# Fitting a helical minibinder to a Csu type fimbrial protein

How can a small protein grip a surface made mostly of short, polar side chains? This site on a Csu type fimbrial protein from Halomonas offers strands and loops rich in serine and threonine, with a few acidic groups and little hydrocarbon to bury.

Target sequence: MSVVSPSGTCASGTCRLAIPTSHRPLRWLVGGALALAAGATQAQCSVSASGLDFAGYDVFSAAHNDSTATITVICSETTEYSLALSSANGSPQQPLLSSSIDTLDYQLHQDAARSSVWGEGSFALSSSTDGTEEHTVYGRIPAGQNVRVGNYTDIITVTLEF

Starting binder: MRLYEEEREFLKIILSLAERDLEDLKENPDNEELVKYIKKKMKIILRALMEKAPGDPDLVDKLEKDYKQVSSANSEELIEFLENMIREFRKELQ

Here is the predicted structure of the unmutated complex.
């Protein structure tokens, strides 16, 4: 029996986060008759995340390999924001865990039923908070993938826009 | 504390939120719903800080103690906790 051990943590326990420095990108948010004027030099929101760790993947198992991670948004004032996830090894809505010689498909979801993909653009999560908000990332490695034994990893970048 | 620029911004945001919550609590110290709400926010913040400190077991131990203290705090104890945390963060950000 081949046992695949994905170490698909979210970047070794550190999700490097691109945090806007209180400016919206001018190119895509031209809704603003409002002040694209000098954003404050201080960020009003920050994000952190736990790792996403899948247990060993059994290529003979009929069950999906599911796991979760937590993304926390902390804002000093009431803020509407979006959270996008991107995969280093795959594409935004088609993430991959990679070893030196093989790949293992997985997916990230916004909901426990795993029916809403979490990615970029229209697949980003939109929310608001008046201080703190926690969001659960629902991960799945689908059953039935025949892959070589190895150490499978990916790096997920969490992007907070507000 | 060993602070990179991103960690400094994170602490500044927490400091601003804590200062707002402390002011609200001092103006309404008998409001039980406000106490519960602020405790919930502080517990989330403390967990987020633990996530950023996995390589520092002494800091993790301190944050776990802070979490327990907040969890059992009454209004006066929560005020004191916030005042201490604000003081510590201001010192770190100097």
């Amino acid at each position: 029996m081949s046992v695949v051990s994905p170490s698909g943590t979210c970047a070794s326990g550190t999700c490097r986060l691109a945090i806007p420095t209180s400016h919206r990108p001018l190119r895509w948010l031209v809704g603003g008759a409002l002040a694209l004027a000098a954003g404050a030099t201080q960020a009003q929101c920050s994000v952190s995340a736990s790792g996403l760790d899948f247990a060993g993947y059994d290529v003979f198992s009929a069950a999906h390999n599911d796991s979760t991670a937590t993304i926390t948004v902390i804002c000093s004032e009431t803020t509407e924001y979006s959270l996008a996830l991107s995969s280093a090894n795959g594409s935004p809505q088609q993430p991959l865990l990679s070893s030196s010689i093989d790949t293992l498909d997985y997916q990230l979801h916004q909901d426990a039923a795993r029916s809403s993909v979490w990615g970029e653009g229209s697949f980003a999560l939109s929310s608001s908070t008046d201080g703190t908000e926690e969001h659960t990332v629902y991960g799945r490695i689908p059953a039935g993938q025949n892959v070589r034994v190895g150490n499978y990893t990916d790096i997920i970048t969490v992007t907070l826009e507000f | 504390m060993r602070l990179y620029e991103e960690e400094r911004e994170f602490l500044k945001i927490i400091l601003s939120l804590a200062e707002r919550d402390l002011e609200d609590l001092k103006e309404n110290p008998d409001n039980e719903e406000l106490v519960k709400y602020i405790k919930k926010k502080m517990k989330i913040i403390l967990r987020a800080l633990m996530e950023k400190a996995p390589g520092d077991p002494d800091l993790v131990d301190k944050l776990e103690k802070d979490y327990k203290q907040v969890s059992s705090a009454n209004s006066e104890e929560l005020i004191e906790f916030l005042e201490n945390m604000i003081r510590e963060f201001r010192k770190e950000l100097q």

Binder helices 1 and 2 lie around the target's Ile74 and reach its Asp130 and Glu134. All structures, and the effects of each sequence change, are computed rather than measured. Each variant is made from, and compared with, the best design so far, called the incumbent.

## 1. Leu17 to Ala

What follows from trimming the binder's Leu17 to Ala in helix 1?

Computed binding goes down sharply, and the starting design stays. Leucine rests against the target's loop residue Gly131, whereas the alanine variant has no reliable placement. Glycine leaves its backbone exposed, and a methyl group is probably too short to cover it.

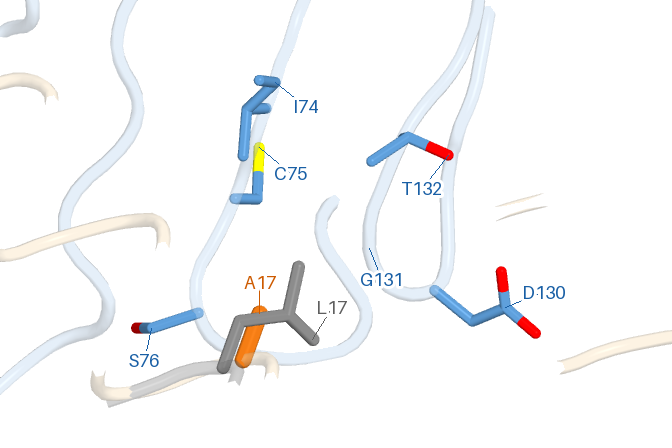
Leu17 to Ala near target Gly131 and Thr132, with the old side chain gray, the new one orange and target residues blue. Here and below, any dashes link polar atoms that lie close in one sampled model; the description keeps to bonds found in a majority of the models.

## 2. Leu17 to Tyr, Arg47 to Lys

How does the binder respond to Leu17 to Tyr together with Arg47 to Lys in helix 2?

It is far less likely to bind, by the model, and both edits are dropped. The incumbent covers target Gly131 with Leu17 and forms a salt bridge to Glu134 with Arg47; the variant finds no convincing position. Tyrosine may crowd the loop, or lysine may pair less well.

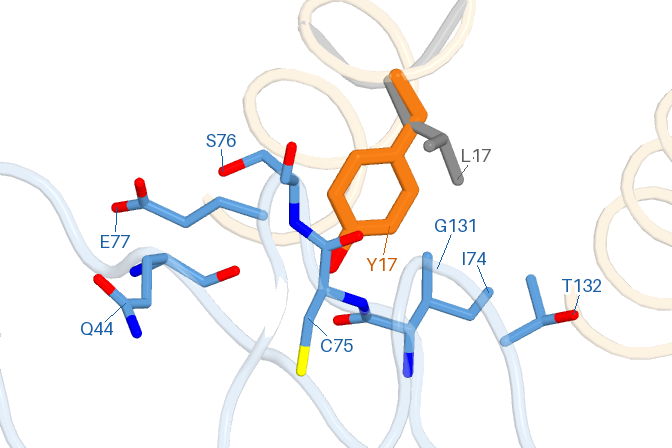
Leu17 to Tyr, laid onto the earlier pose, near target Ser76 and Gly131.

## 3. Ile44 to Tyr

What does Ile44 to Tyr do in binder helix 2?

This variant is expected to be a much weaker binder and is set aside. Isoleucine lies against the target's strand residues Thr132 and Glu134, but with tyrosine no dependable complex emerges. The long, rigid ring plausibly cannot fit between helix and strand.

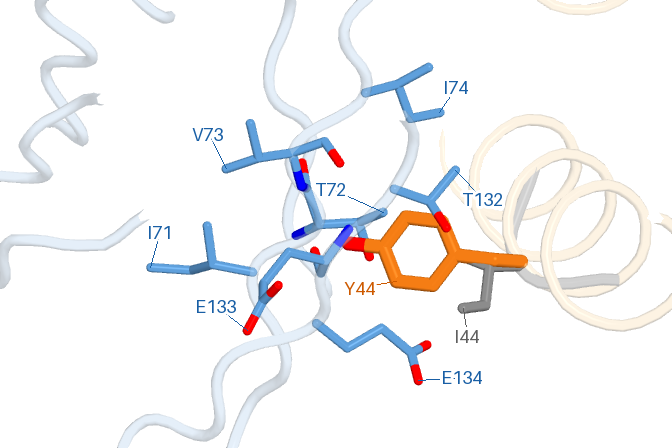
Ile44 to Tyr, laid onto the earlier pose, near target Thr132 and Glu134.

## 4. Phe10 to Leu

Which way does Phe10 to Leu, in helix 1, move the binder?

Computed binding goes up, making this variant the incumbent. Phenylalanine presses on target Ser46 and Ile74, while leucine only grazes them. Lighter contact does not itself explain a gain, though the smaller side chain might let the helix settle more comfortably.

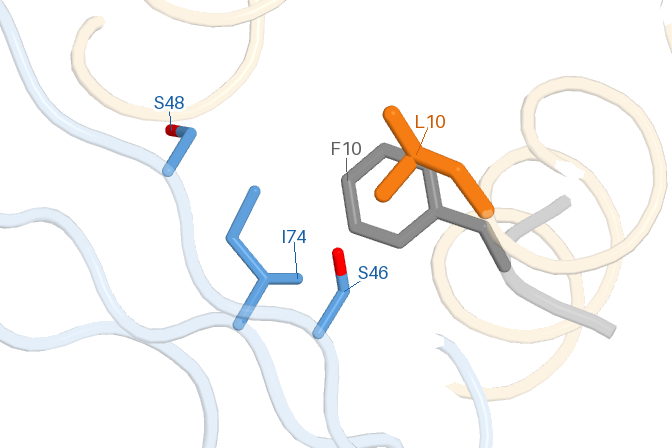
Phe10 to Leu beside target Ser46, Ser48 and Ile74.

## 5. Ile44 to Tyr alongside Leu10

With Leu10 now in the binder, how does Ile44 to Tyr fare?

Predicted binding again falls steeply, so Ile44 stays. Its packing against target Thr132 and Glu134 once more gives way to an uncertain arrangement. The same result with either residue at position 10 suggests a local problem of fit.

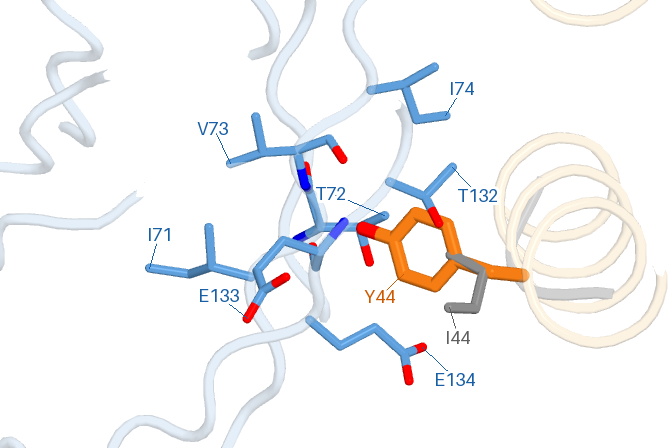
Ile44 to Tyr, superimposed on the earlier pose, beside target Thr72, Thr132 and Glu134.

## 6. Ile13 to Met

What is the effect of Ile13 to Met in binder helix 1?

A much weaker binder is expected, and the incumbent stands. Isoleucine spans two target segments, Gln44 through Ser46 and Ile74 through Ser76; methionine keeps only Gln44, Cys45 and Ser76. Elsewhere, binder Arg20 loses its hydrogen bond to Ser76, Lys41 leaves target Thr132, and Ile45 leaves target Ile74. A compact, branched side chain may seat the whole interface better than a flexible one.

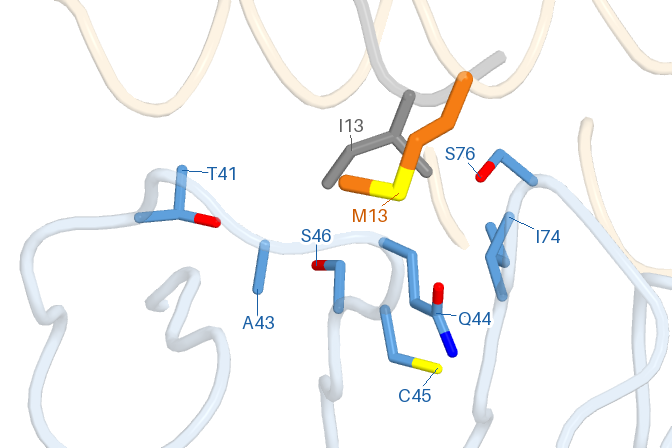
Ile13 to Met among target Gln44, Cys45, Ser46 and Ser76.

## 7. Arg20 to Lys, Arg47 to Lys, Asn84 to Arg

What happens when the binder takes Arg20 to Lys in helix 1, Arg47 to Lys in helix 2 and Asn84 to Arg in helix 4?

Computed binding drops far below the incumbent's, and none is kept. Arg20 hydrogen bonds to the target backbone at Ser76 and Asp130, but lysine reaches only Ser76. Lys47 retains the Glu134 salt bridge, and position 84 makes no lasting contact either way. Binder Leu17 gains target Ser76, while Lys41 loses Thr132. Arginine's broader head may matter for reaching Asp130, although that edit is not isolated.

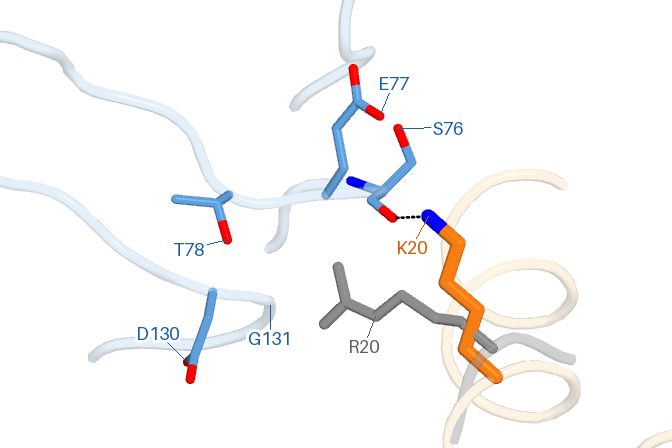
Arg20 to Lys near target Ser76 and Asp130.

## 8. Leu17 to Phe, Arg20 to Lys, Lys52 to Leu

How do Leu17 to Phe and Arg20 to Lys combine with Lys52 to Leu in binder helix 2?

By the model, binding becomes far less likely, leaving the incumbent in place. The old residues cover target Gly131, bond to Ser76 and Asp130, and brush Ser48, respectively. The variant cannot be placed reliably. Disturbing neighbouring loop contacts is a plausible cause, but the blame cannot be divided.

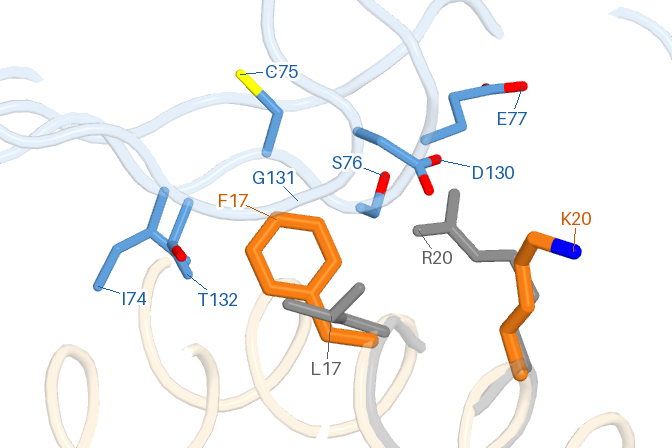
Leu17 to Phe and Arg20 to Lys, laid onto the earlier pose, near target Ser76, Asp130 and Gly131.

## 9. Ile44 to Trp, Ile45 to Thr, Glu51 to Asp

What comes of Ile44 to Trp, Ile45 to Thr and Glu51 to Asp, all in binder helix 2?

Computed binding plunges, and the variant is discarded. In the incumbent, Ile44 meets target Thr132 and Glu134, Ile45 meets Ile74 and Thr132, and Glu51 skims Ala49 and Ser50. No trustworthy arrangement replaces these contacts. Tryptophan may be too bulky, as tyrosine seems to be, though the other edits could contribute.

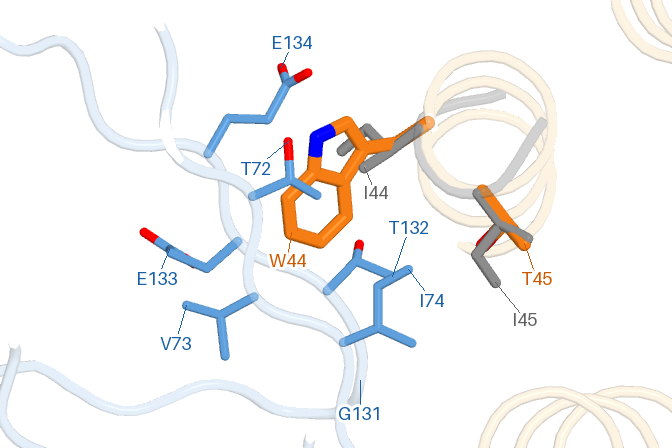
Ile44 to Trp and Ile45 to Thr, laid onto the earlier pose, near target Ile74, Thr132 and Glu134.

## 10. Ile14 to Phe, Arg20 to Asn, Glu51 to Asn

Where do Ile14 to Phe and Arg20 to Asn in helix 1, plus Glu51 to Asn, leave the binder?

It is expected to be far weaker, so the incumbent continues. Ile14 lightly touches target Ile74, as Glu51 does Ala49 and Ser50, while Arg20 bonds to the loop backbones. The variant's position is unresolved. Asparagine may lack arginine's reach, and phenylalanine could add crowding.

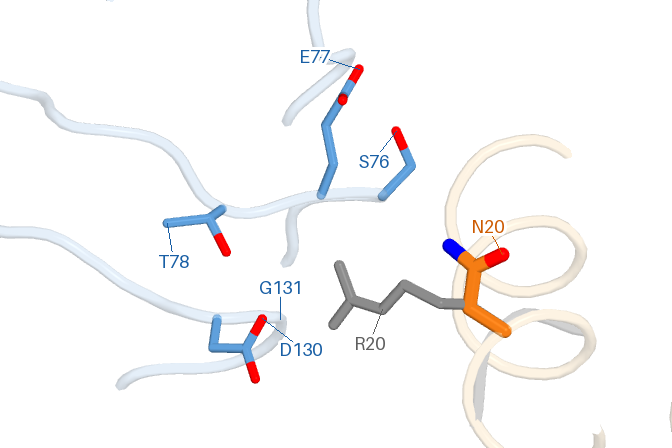
Arg20 to Asn, superimposed on the earlier pose, near target Ser76 and Asp130.

## 11. Ile13 to Leu, Ala48 to Leu

What results from Ile13 to Leu paired with Ala48 to Leu in binder helix 2?

The variant is less likely to bind, by the model, and is not retained. Leu13 holds target Gln44 through Ser46 but releases Ile74 through Ser76. Position 48 trades packing on target Thr72 for glancing contacts with Ser48, Thr72 and Ile74, and binder Ile45 loses Ile74. Leucine branches farther from the backbone than isoleucine, which may suit position 13 poorly, though either edit could be responsible.

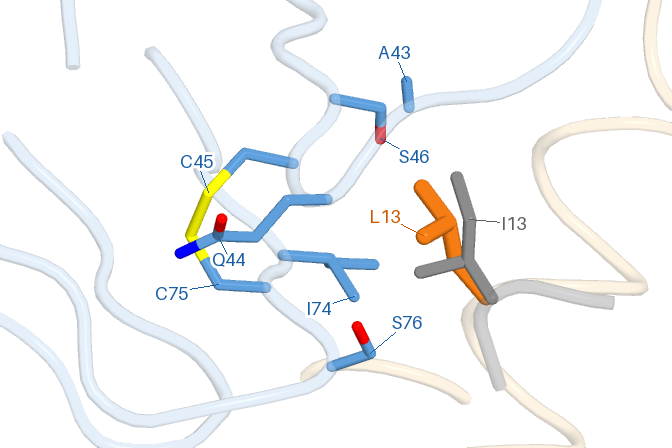
Ile13 to Leu beside target Gln44, Cys45, Ser46 and Ile74.

## 12. Ile44 to Thr, Ala48 to Val

How do Ile44 to Thr and Ala48 to Val, a turn apart on helix 2, affect the binder?

A stronger binder is expected, and both edits enter the incumbent. Thr44 preserves the packing on target Thr132 and Glu134, while Val48 keeps Thr72 and adds Ile74. Small, polar threonine may suit its polar neighbours, and valine may bury more hydrocarbon. Neither can be credited alone.

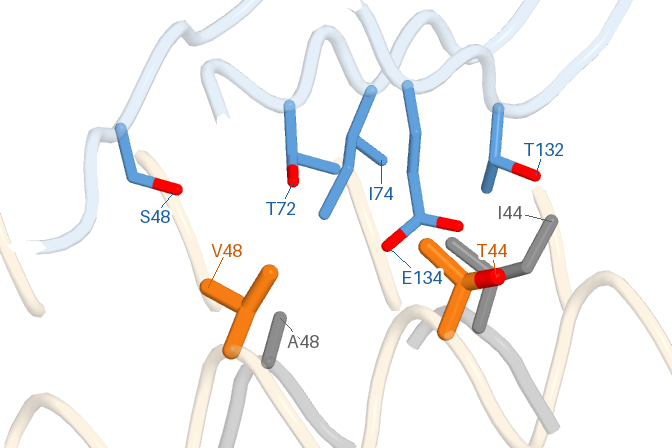
Ile44 to Thr and Ala48 to Val facing target Thr72, Ile74, Thr132 and Glu134.

## 13. Lys12 to Thr, Lys36 to Glu, Pro54 to Gln

What do the binder edits Lys12 to Thr in helix 1, Lys36 to Glu in helix 2 and Pro54 to Gln in a loop do together?

Computed binding rises, and all three are carried forward. None of these positions touches the target consistently, before or after, so contacts do not explain the gain. Less positive charge or altered backbone preferences are only possibilities.

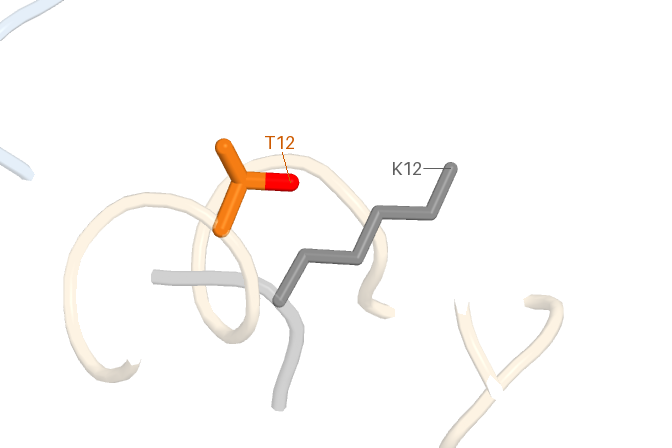
Lys12 to Thr, with no target residue near enough to be drawn.

## 14. Leu17 to Met, Tyr37 to Trp

How does the binder fare with Leu17 to Met and, in helix 2, Tyr37 to Trp?

Modelled binding goes down heavily, and the incumbent is unchanged. Methionine still covers target Gly131. Tryptophan still lies against target Asp130 but lacks tyrosine's hydrogen bond to it. Losing that bond may be costly, as may methionine's flexibility; this variant cannot separate them.

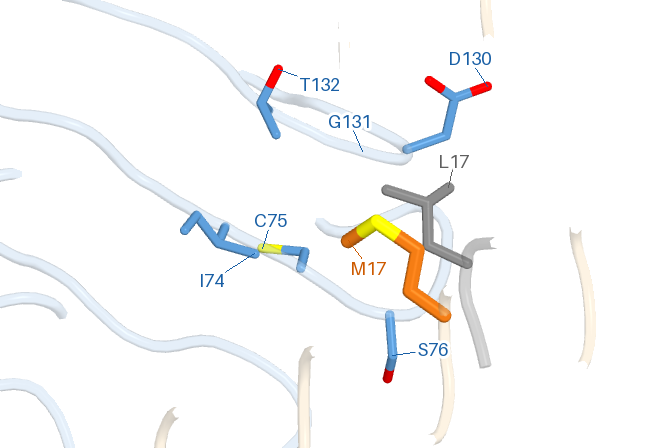
Leu17 to Met near target Asp130 and Gly131.

## 15. Ile13 to Val

What does shortening the binder's Ile13 to Val do?

Computed binding is about the same, so the incumbent keeps isoleucine. Valine retains target Ala43 through Ser46, Ile74 and Cys75, losing Ser76. Target Ile74 gains binder Ile14 while losing Ile45 and Val48. Unlike methionine and leucine, valine shares isoleucine's branch at the beta carbon, suggesting that this shape matters more than length.

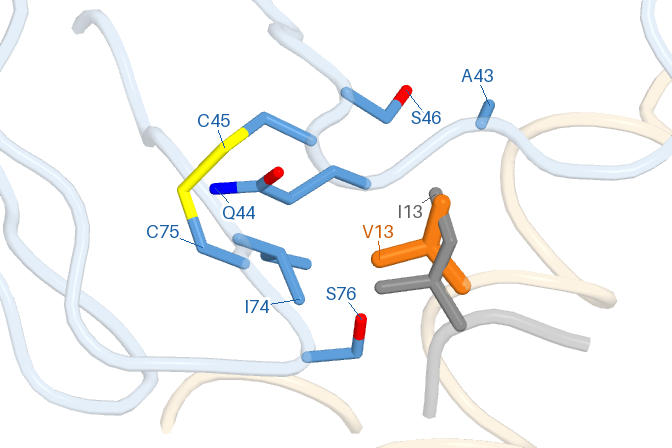
Ile13 to Val among target Cys45, Ser46, Ile74 and Cys75.

## What this target wants from a binder

The best design is variant 13, expected to be a much stronger binder than the start, with a confidently predicted interface. It carries Phe10 to Leu, Lys12 to Thr, Lys36 to Glu, Ile44 to Thr, Ala48 to Val and Pro54 to Gln.

Final binder: MRLYEEERELLTIILSLAERDLEDLKENPDNEELVEYIKKKMKTILRVLMEKAQGDPDLVDKLEKDYKQVSSANSEELIEFLENMIREFRKELQ

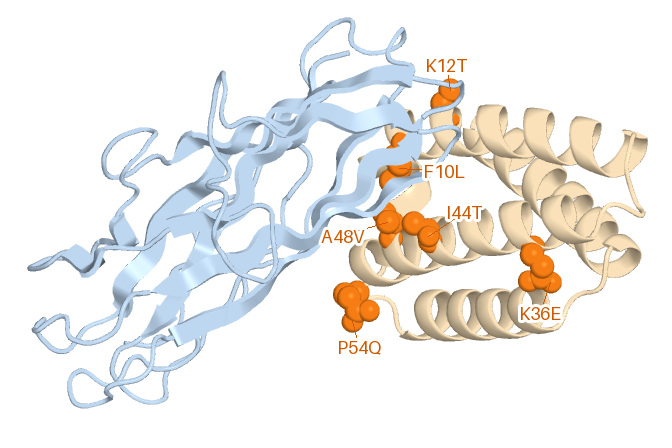
The final complex, with the target pale blue, the binder pale orange and side chains that differ from the start as orange spheres.

On binder helix 1, the predictions favor beta-branched Ile or Val at position 13, spanning the target segments around Cys45 and Cys75. They also favor Leu17 over target Gly131, Arg20 reaching the Asp130 backbone, and Leu rather than Phe at position 10.

On helix 2, the favored design hydrogen bonds to target Asp130 through Tyr37 and pairs Arg47 with Glu134. Binder Lys41 lies along target Gly131 and Thr132, while compact Thr44, Ile45 and Val48 cover the strand surface formed by Thr72, Ile74, Thr132 and Glu134.

The clearest things to avoid are Met13, Ala17 and Tyr44, each of which lowers computed binding by itself. Combined edits also caution against aromatic rings or methionine at 17, shorter side chains at 20, and tryptophan at 37 or 44. Overall, the predictions favor compact, branched side chains against the strands, with longer polar ones reaching the backbone and acidic groups around them.